# Single mutations in a minibinder against a bacterial peroxiredoxin

The target was a thioredoxin-dependent peroxiredoxin from Bryobacterales, a member of a family of peroxide-reducing enzymes. The binder was a 68-residue helical minibinder. All structures and binding outcomes below were computed, and none was measured.

Target sequence: MFWFLQKPLPVGTSAPPFIAPDEEGSVFVLNLNRNKYVILVFYPADDTALCTKQLCEMRDGWDRIRAKGAIVVGVNPAPADSHKAFKSKHNYPFPLLVDNAKRIAKLYNCGGLIVNRTVYVIGKDGKILYARRGKPNLDEILAAIPE

Starting binder: SPYRKNYTERQPDDALADVDWTPESEKLLKKSLKAAQKQLKKTKDENDREDLKFSIAAIENRLEKMAQ

The predicted pose of the binder on its target:
């Protein structure tokens, strides 16, 4: 099955745990007991127009995201240097994880020949609250987060 | 940035840079290219179309490099 035909993980299922370094080498751990909602953004490449637009929208809405008790985490297989340059160029306030060999993307049904653009919202209990292919707007993403 | 790069020359091939040539990977890339082109013809959402165009370009660039 081609990557663009695969469906995301179902809402209500447990988010697969993972550990990965960000662009600075700091380790991010997806923990089922975290006190924040996690917005995972799987995107196909650093520096493309659509990836830039998507992550800039998340940056521009950062105060709204944080007011909901959420954080953003970008996930893409490019090396740390690429992520660091991309993040620095656009002043993203959130980490970009180095997803070696698309390991995380594959766990989340976003992996294949090319990463399938997908947004997940993960609840504090570790369950998937929201899953959408493409570039959903921020209002839709935030509507999935409980008050 | 203290340097500039031509986006067209560099963007698409980075997504598949670590796919080594084998008869199997070449066949998969060619099959994937045809499937993505077919999907693009029936895709209306502009963002989804942009992602398919990026994928098509990445596959084409990788196949071209494999032929060298």

The site initially comprised the target's aromatic N-terminus (Phe2, Trp3, Phe4), the Pro44–Leu50 stretch, the hydrophobic loop residues Leu113 and Ile114, and Arg117. Each variant carried one mutation, made on the running best and compared with it.

## 1. L16G

Binder Leu16, in helix 2, packed against target Leu113 and Ile114. Once L16G was in the sequence, predicted affinity was essentially unchanged, and the starting design was kept. Glycine made no persistent contact, but the binder shifted and its Ala58 reached target Ile114, which may have offset the loss.

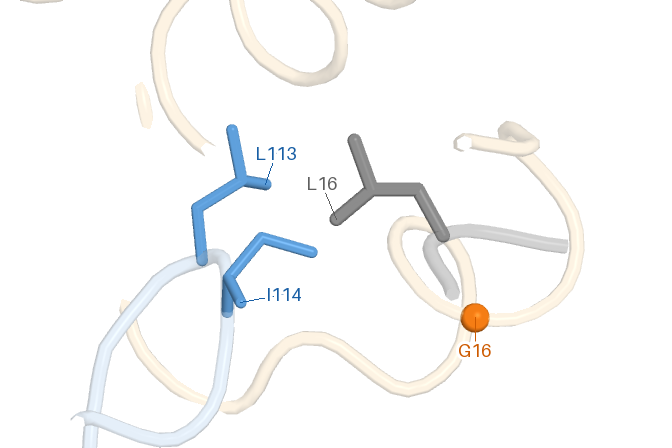
L16G beside target Leu113 and Ile114, with the old side chain gray, the new one orange and target residues blue, as in all close-ups. Dashes in these pictures mark polar contacts in a single prediction; only those that persist from model to model count as bonds in the text.

## 2. F54R

The next variant, F54R, replaced a helix 4 ring that lay against target Pro44, Ala45 and Thr48. Predicted binding was greatly diminished, and the mutation was dropped. Arginine retained only Thr48, the binder moved, and its Asp51 no longer packed on target Arg117. A flexible, charged side chain was probably a poor match for this largely nonpolar patch.

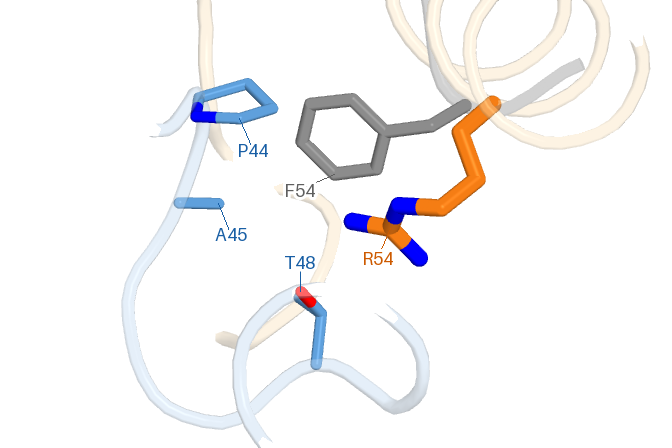
F54R with target Pro44, Ala45 and Thr48.

## 3. L16Q

L16Q put a polar amide where binder Leu16 met target Leu113 and Ile114. It was a neutral change for predicted binding and was not retained. Glutamine only grazed target Lys102 and Leu113, while a shift brought binder Ala58 onto Leu113. As with glycine, the interface appeared able to rearrange around the missing leucine.

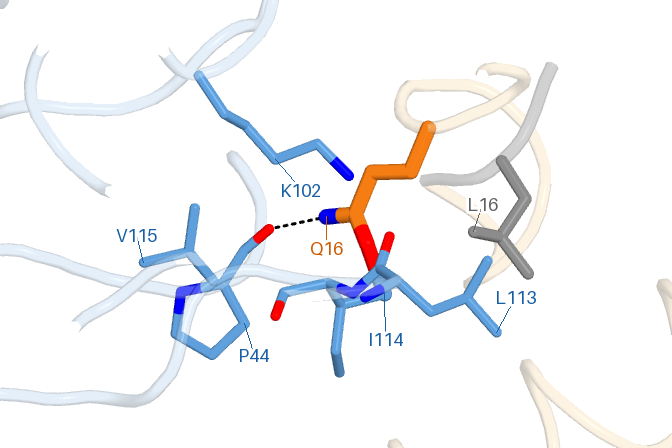
L16Q with target Lys102, Leu113, Ile114 and nearby residues.

## 4. D14Y

Binder Asp14, in helix 2, had no lasting contact with the target. D14Y made for a better predicted binder, which became the running best. Tyrosine packed against target Pro77, Ala78 and Pro79 and hydrogen-bonded to the Asp46 backbone. Binder Gln11 also bonded to that backbone, while the backbone of binder Ala15 bonded to target Lys102 and binder Asp18 met target Ala101. Replacing a small, charged side chain with a hydrophobic one probably let helix 2 settle against this proline-rich loop.

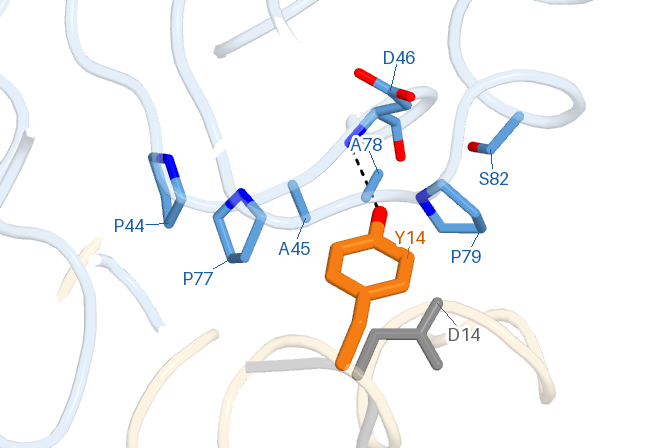
D14Y with target Asp46, Pro77, Ala78 and Pro79, the old binder laid onto the new pose.

## 5. P12M

Binder Pro12, also in helix 2, made no regular target contact. With P12M, the binder was predicted to bind more readily, and this variant became the running best. Methionine did not engage the target either. However, binder Tyr7 and Gln11 now packed on target Thr48, and Gln11 hydrogen-bonded to the target Asp47 backbone, while binder Ile59 lost target Trp3. The effect was presumably indirect: removing proline's backbone constraint may have let neighboring residues sit better.

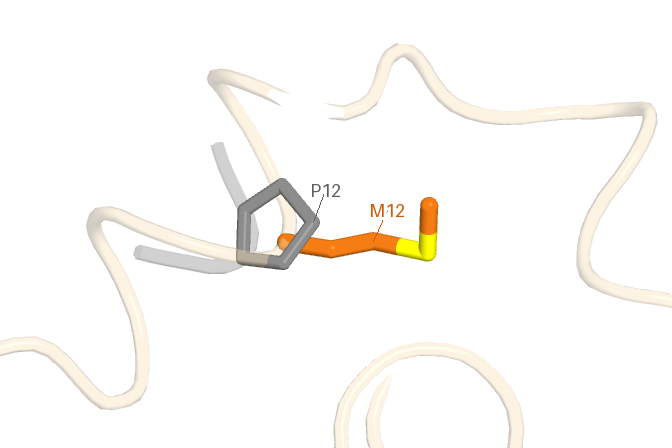
P12M, with no target residue close enough to be drawn.

## 6. A35V

Binder Ala35, in helix 3, rested against target Phe2 and Phe4. The modeled complex suggested that A35V did not change binding, so alanine stayed. Valine touched the same rings, and its extra bulk apparently added little.

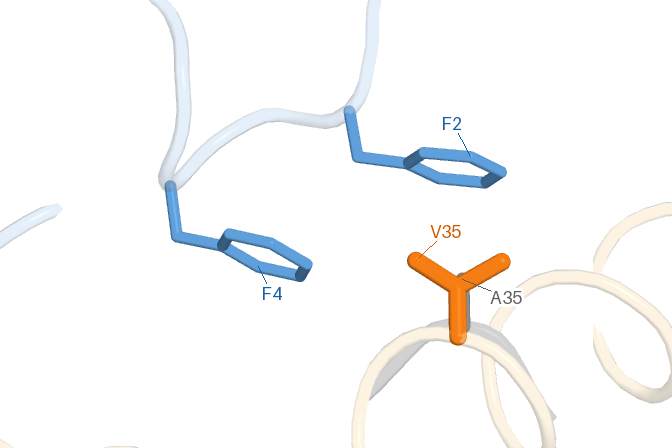
A35V with target Phe2 and Phe4.

## 7. E50T

Binder Glu50, in helix 4, packed on target Leu50. With E50T in place, expected affinity remained about the same, and the running best stood. Threonine preserved the contact, which suggested that it required neither a long side chain nor a charge.

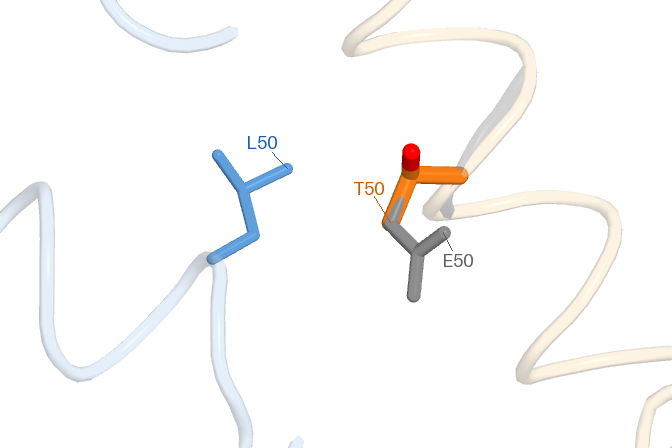
E50T with target Leu50.

## 8. D48E

D48E lengthened a helix 4 side chain that only brushed target Gly134. Predicted binding was unaffected, and the mutation was not kept. Glutamate made no persistent contact, consistent with a position at the edge of the interface.

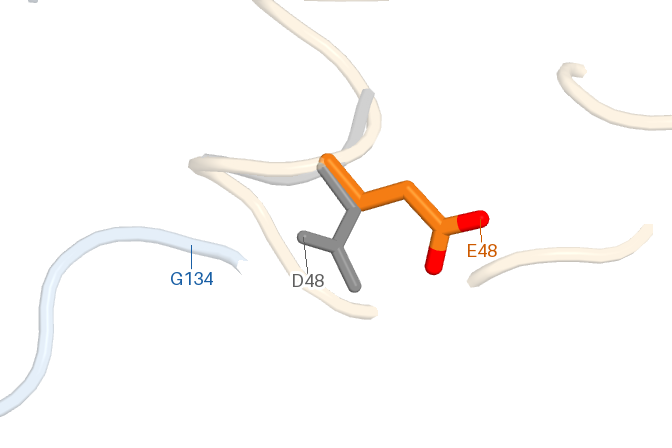
D48E with target Gly134.

## 9. A15V

Binder Ala15 hydrogen-bonded through its backbone to target Lys102. Introduced into this binder, A15V was computed to be neutral and was set aside. Valine kept the bond and reached target Ile114, and binder Tyr14 gained target Ala45 and the Asp46 backbone. However, Tyr14 lost target Ser82, and binder Gln11 lost target Asp47 and Thr48. Gains and losses may have canceled.

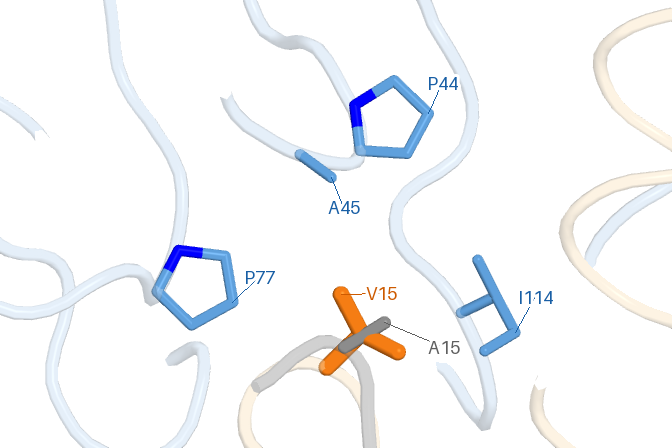
A15V with target Pro44, Ala45, Pro77 and Ile114.

## 10. F54S

In the running best, binder Phe54 packed against target Pro44, Ala45 and Ile114. F54S made for a worse predicted binder and was discarded. Serine had no stable contact, and binder Gln11 gave up its hydrogen bonds to the target Asp46 and Asp47 backbone, bonding to target Ser82 instead. Together with the arginine variant, this suggested that the patch needed a large nonpolar side chain.

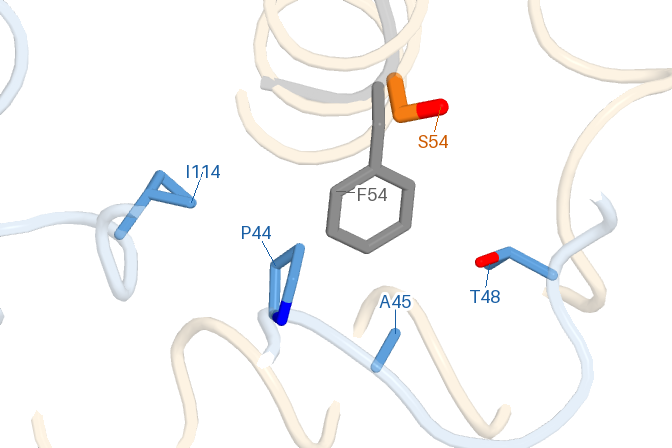
F54S with target Pro44, Ala45, Thr48 and Ile114.

## 11. E50Q

E50Q removed the charge from binder Glu50, which lay against target Leu50. The variant was predicted to bind as before, and glutamate was retained. Glutamine made only marginal contact with the leucine, so this packing probably contributed little.

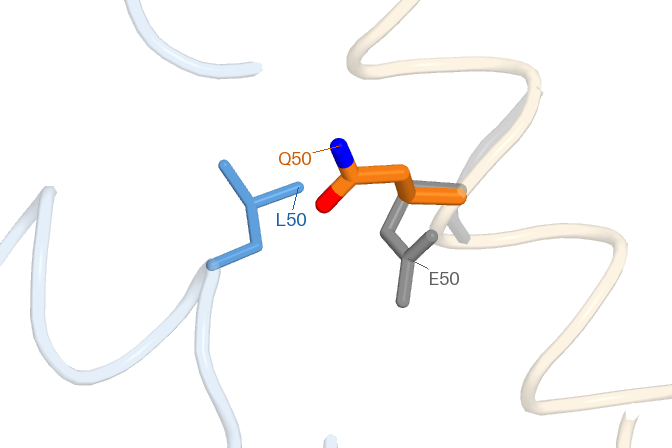
E50Q with target Leu50.

## 12. N47D

Binder Asn47, in helix 4, also touched target Leu50. In the model, N47D left binding much as it was, and it was not adopted. Aspartate, similar in size and shape, kept the contact, and its charge brought no evident benefit.

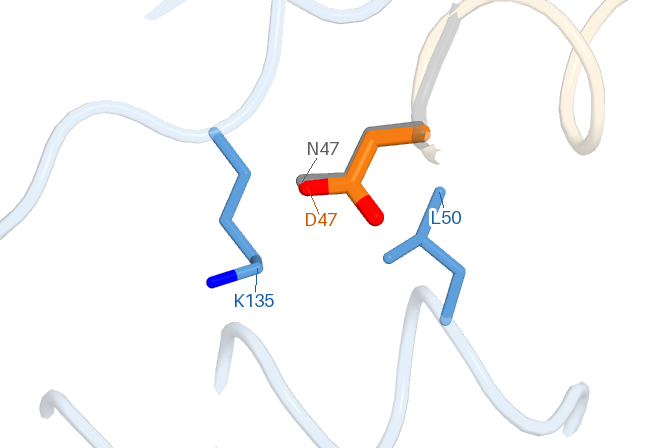
N47D with target Leu50 and Lys135.

## 13. D51M

Binder Asp51, in helix 4, packed against target Arg117 and formed a salt bridge with it. Once D51M was in the sequence, predicted affinity was lower, and the variant was rejected. Methionine lay against target Trp3 and Asn116 instead. This packing apparently did not make up for leaving the arginine without its acidic partner.

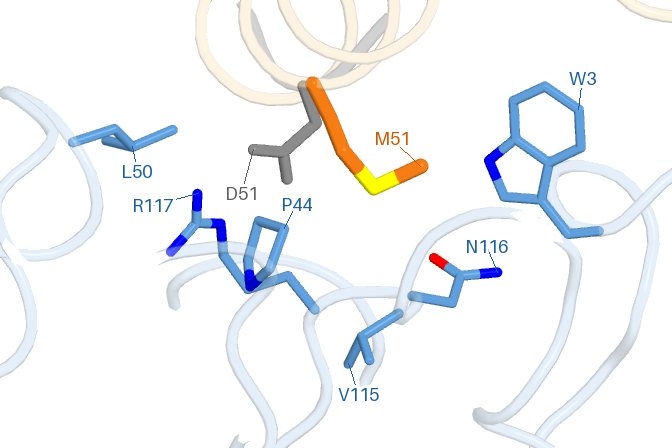
D51M with target Trp3, Asn116, Arg117 and nearby residues.

## 14. S55Y

S55Y placed a large ring in helix 4, where serine touched target Trp3 and Ile114. Modeled binding was unaffected, and serine stayed. Tyrosine kept both contacts, added target Phe4 and hydrogen-bonded to the target Val115 backbone. Binder Ala15 gained target Ile114, and binder Val19 and Leu28 gained target Leu113, which binder Ile59 lost. The contacts did not explain why this broader interface brought no predicted gain.

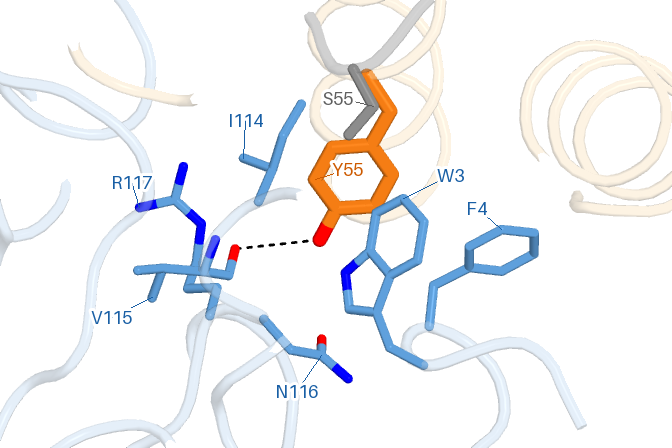
S55Y with target Trp3, Phe4, Ile114, Val115 and nearby residues.

## 15. Y14F

Binder Tyr14 by now packed on target Ala78, Pro79 and Ser82. Y14F, which removed its hydroxyl, was neutral for predicted binding and was not carried forward. Phenylalanine met the same residues, suggesting that the hydroxyl was dispensable.

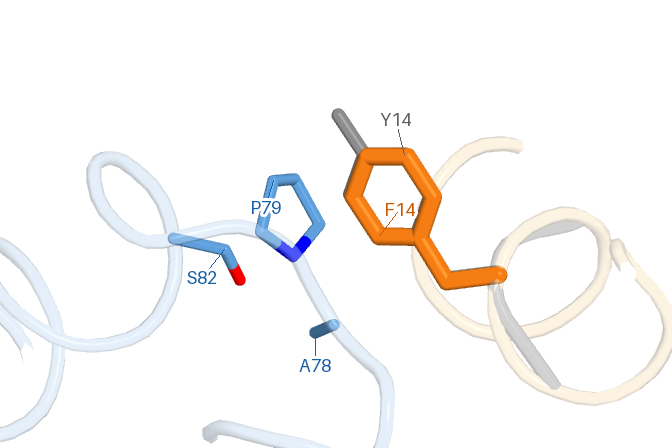
Y14F with target Ala78, Pro79 and Ser82.

## 16. R10K

Binder Arg10, in helix 2, had no consistent contact with the target. R10K made for an essentially unchanged binder in the prediction, so arginine remained. Lysine kept the positive charge and likewise found no partner.

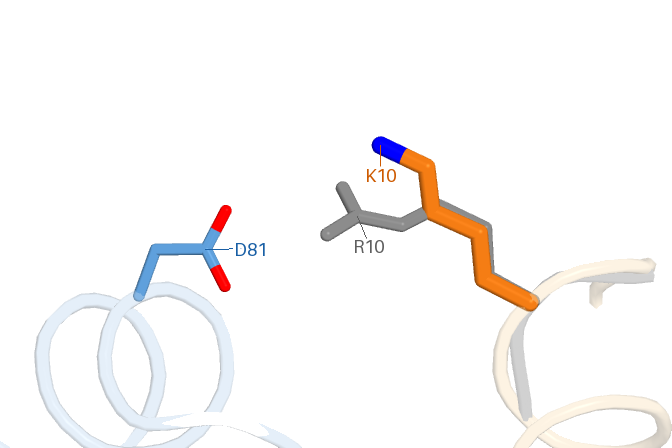
R10K with target Asp81.

## 17. Y14L

Y14L replaced the binder ring that covered target Ala78, Pro79 and Ser82 with an aliphatic side chain. The variant was expected to bind about as readily as the running best, which was kept. Leucine touched only Pro79. Aromaticity thus seemed unnecessary, and the earlier gain may have come from nonpolar contact with that proline, removal of the aspartate, or both.

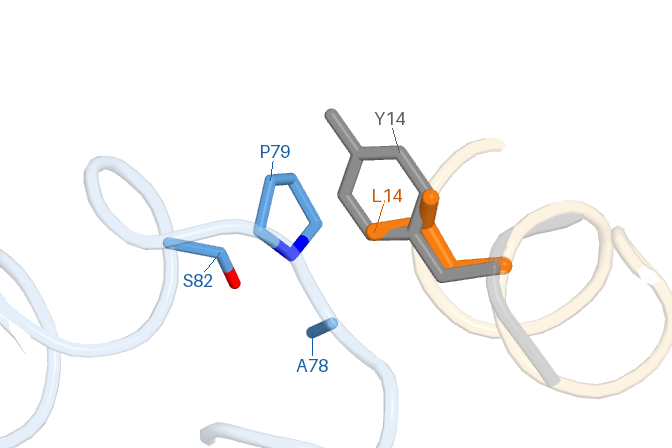
Y14L with target Ala78, Pro79 and Ser82.

## 18. L52R

Binder Leu52, in helix 4, packed on target Phe4. The modeled complex suggested that L52R neither tightened nor loosened binding, and leucine was retained. Arginine still lay against the ring, possibly through the aliphatic part of its side chain.

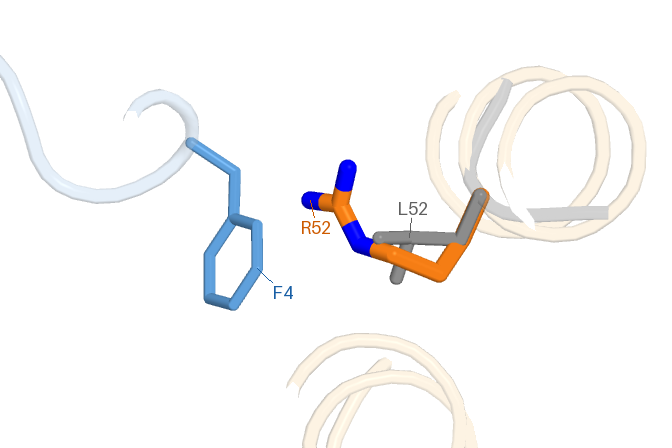
L52R with target Phe4.

## Final design and requirements of the site

The best design overall was P12M/D14Y. Its predicted binding was far better than that of the starting design, and its interface was modeled with confidence.

Final binder: SPYRKNYTERQMDYALADVDWTPESEKLLKKSLKAAQKQLKKTKDENDREDLKFSIAAIENRLEKMAQ

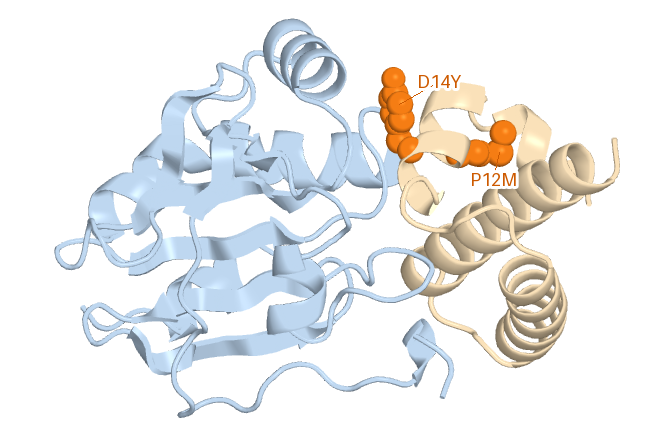
The final complex, with the target pale blue, the binder pale orange and the side chains changed by P12M/D14Y as orange spheres.

The predictions favored a large nonpolar side chain at binder position 54, against target Pro44, Ala45 and Ile114, and an acidic one at position 51, paired with target Arg117. At binder position 14 they favored a hydrophobic residue facing target Pro79, with tyrosine, phenylalanine and leucine performing alike. Methionine was preferred to proline at position 12, probably for conformational reasons. In the resulting model, binder Gln11 hydrogen-bonded to the backbone of target Asp46 and Asp47, and binder Asp18 formed salt bridges with target Lys102 and Lys106, although neither binder residue was mutated.

Binder positions facing target Phe2, Phe4, Leu50 and Leu113 tolerated the substitutions tried, and extra bulk at positions 15, 35 and 55 gave no predicted advantage. The predictions argued against arginine or serine at position 54, losing the salt bridge at position 51, and keeping aspartate at position 14 or proline at position 12.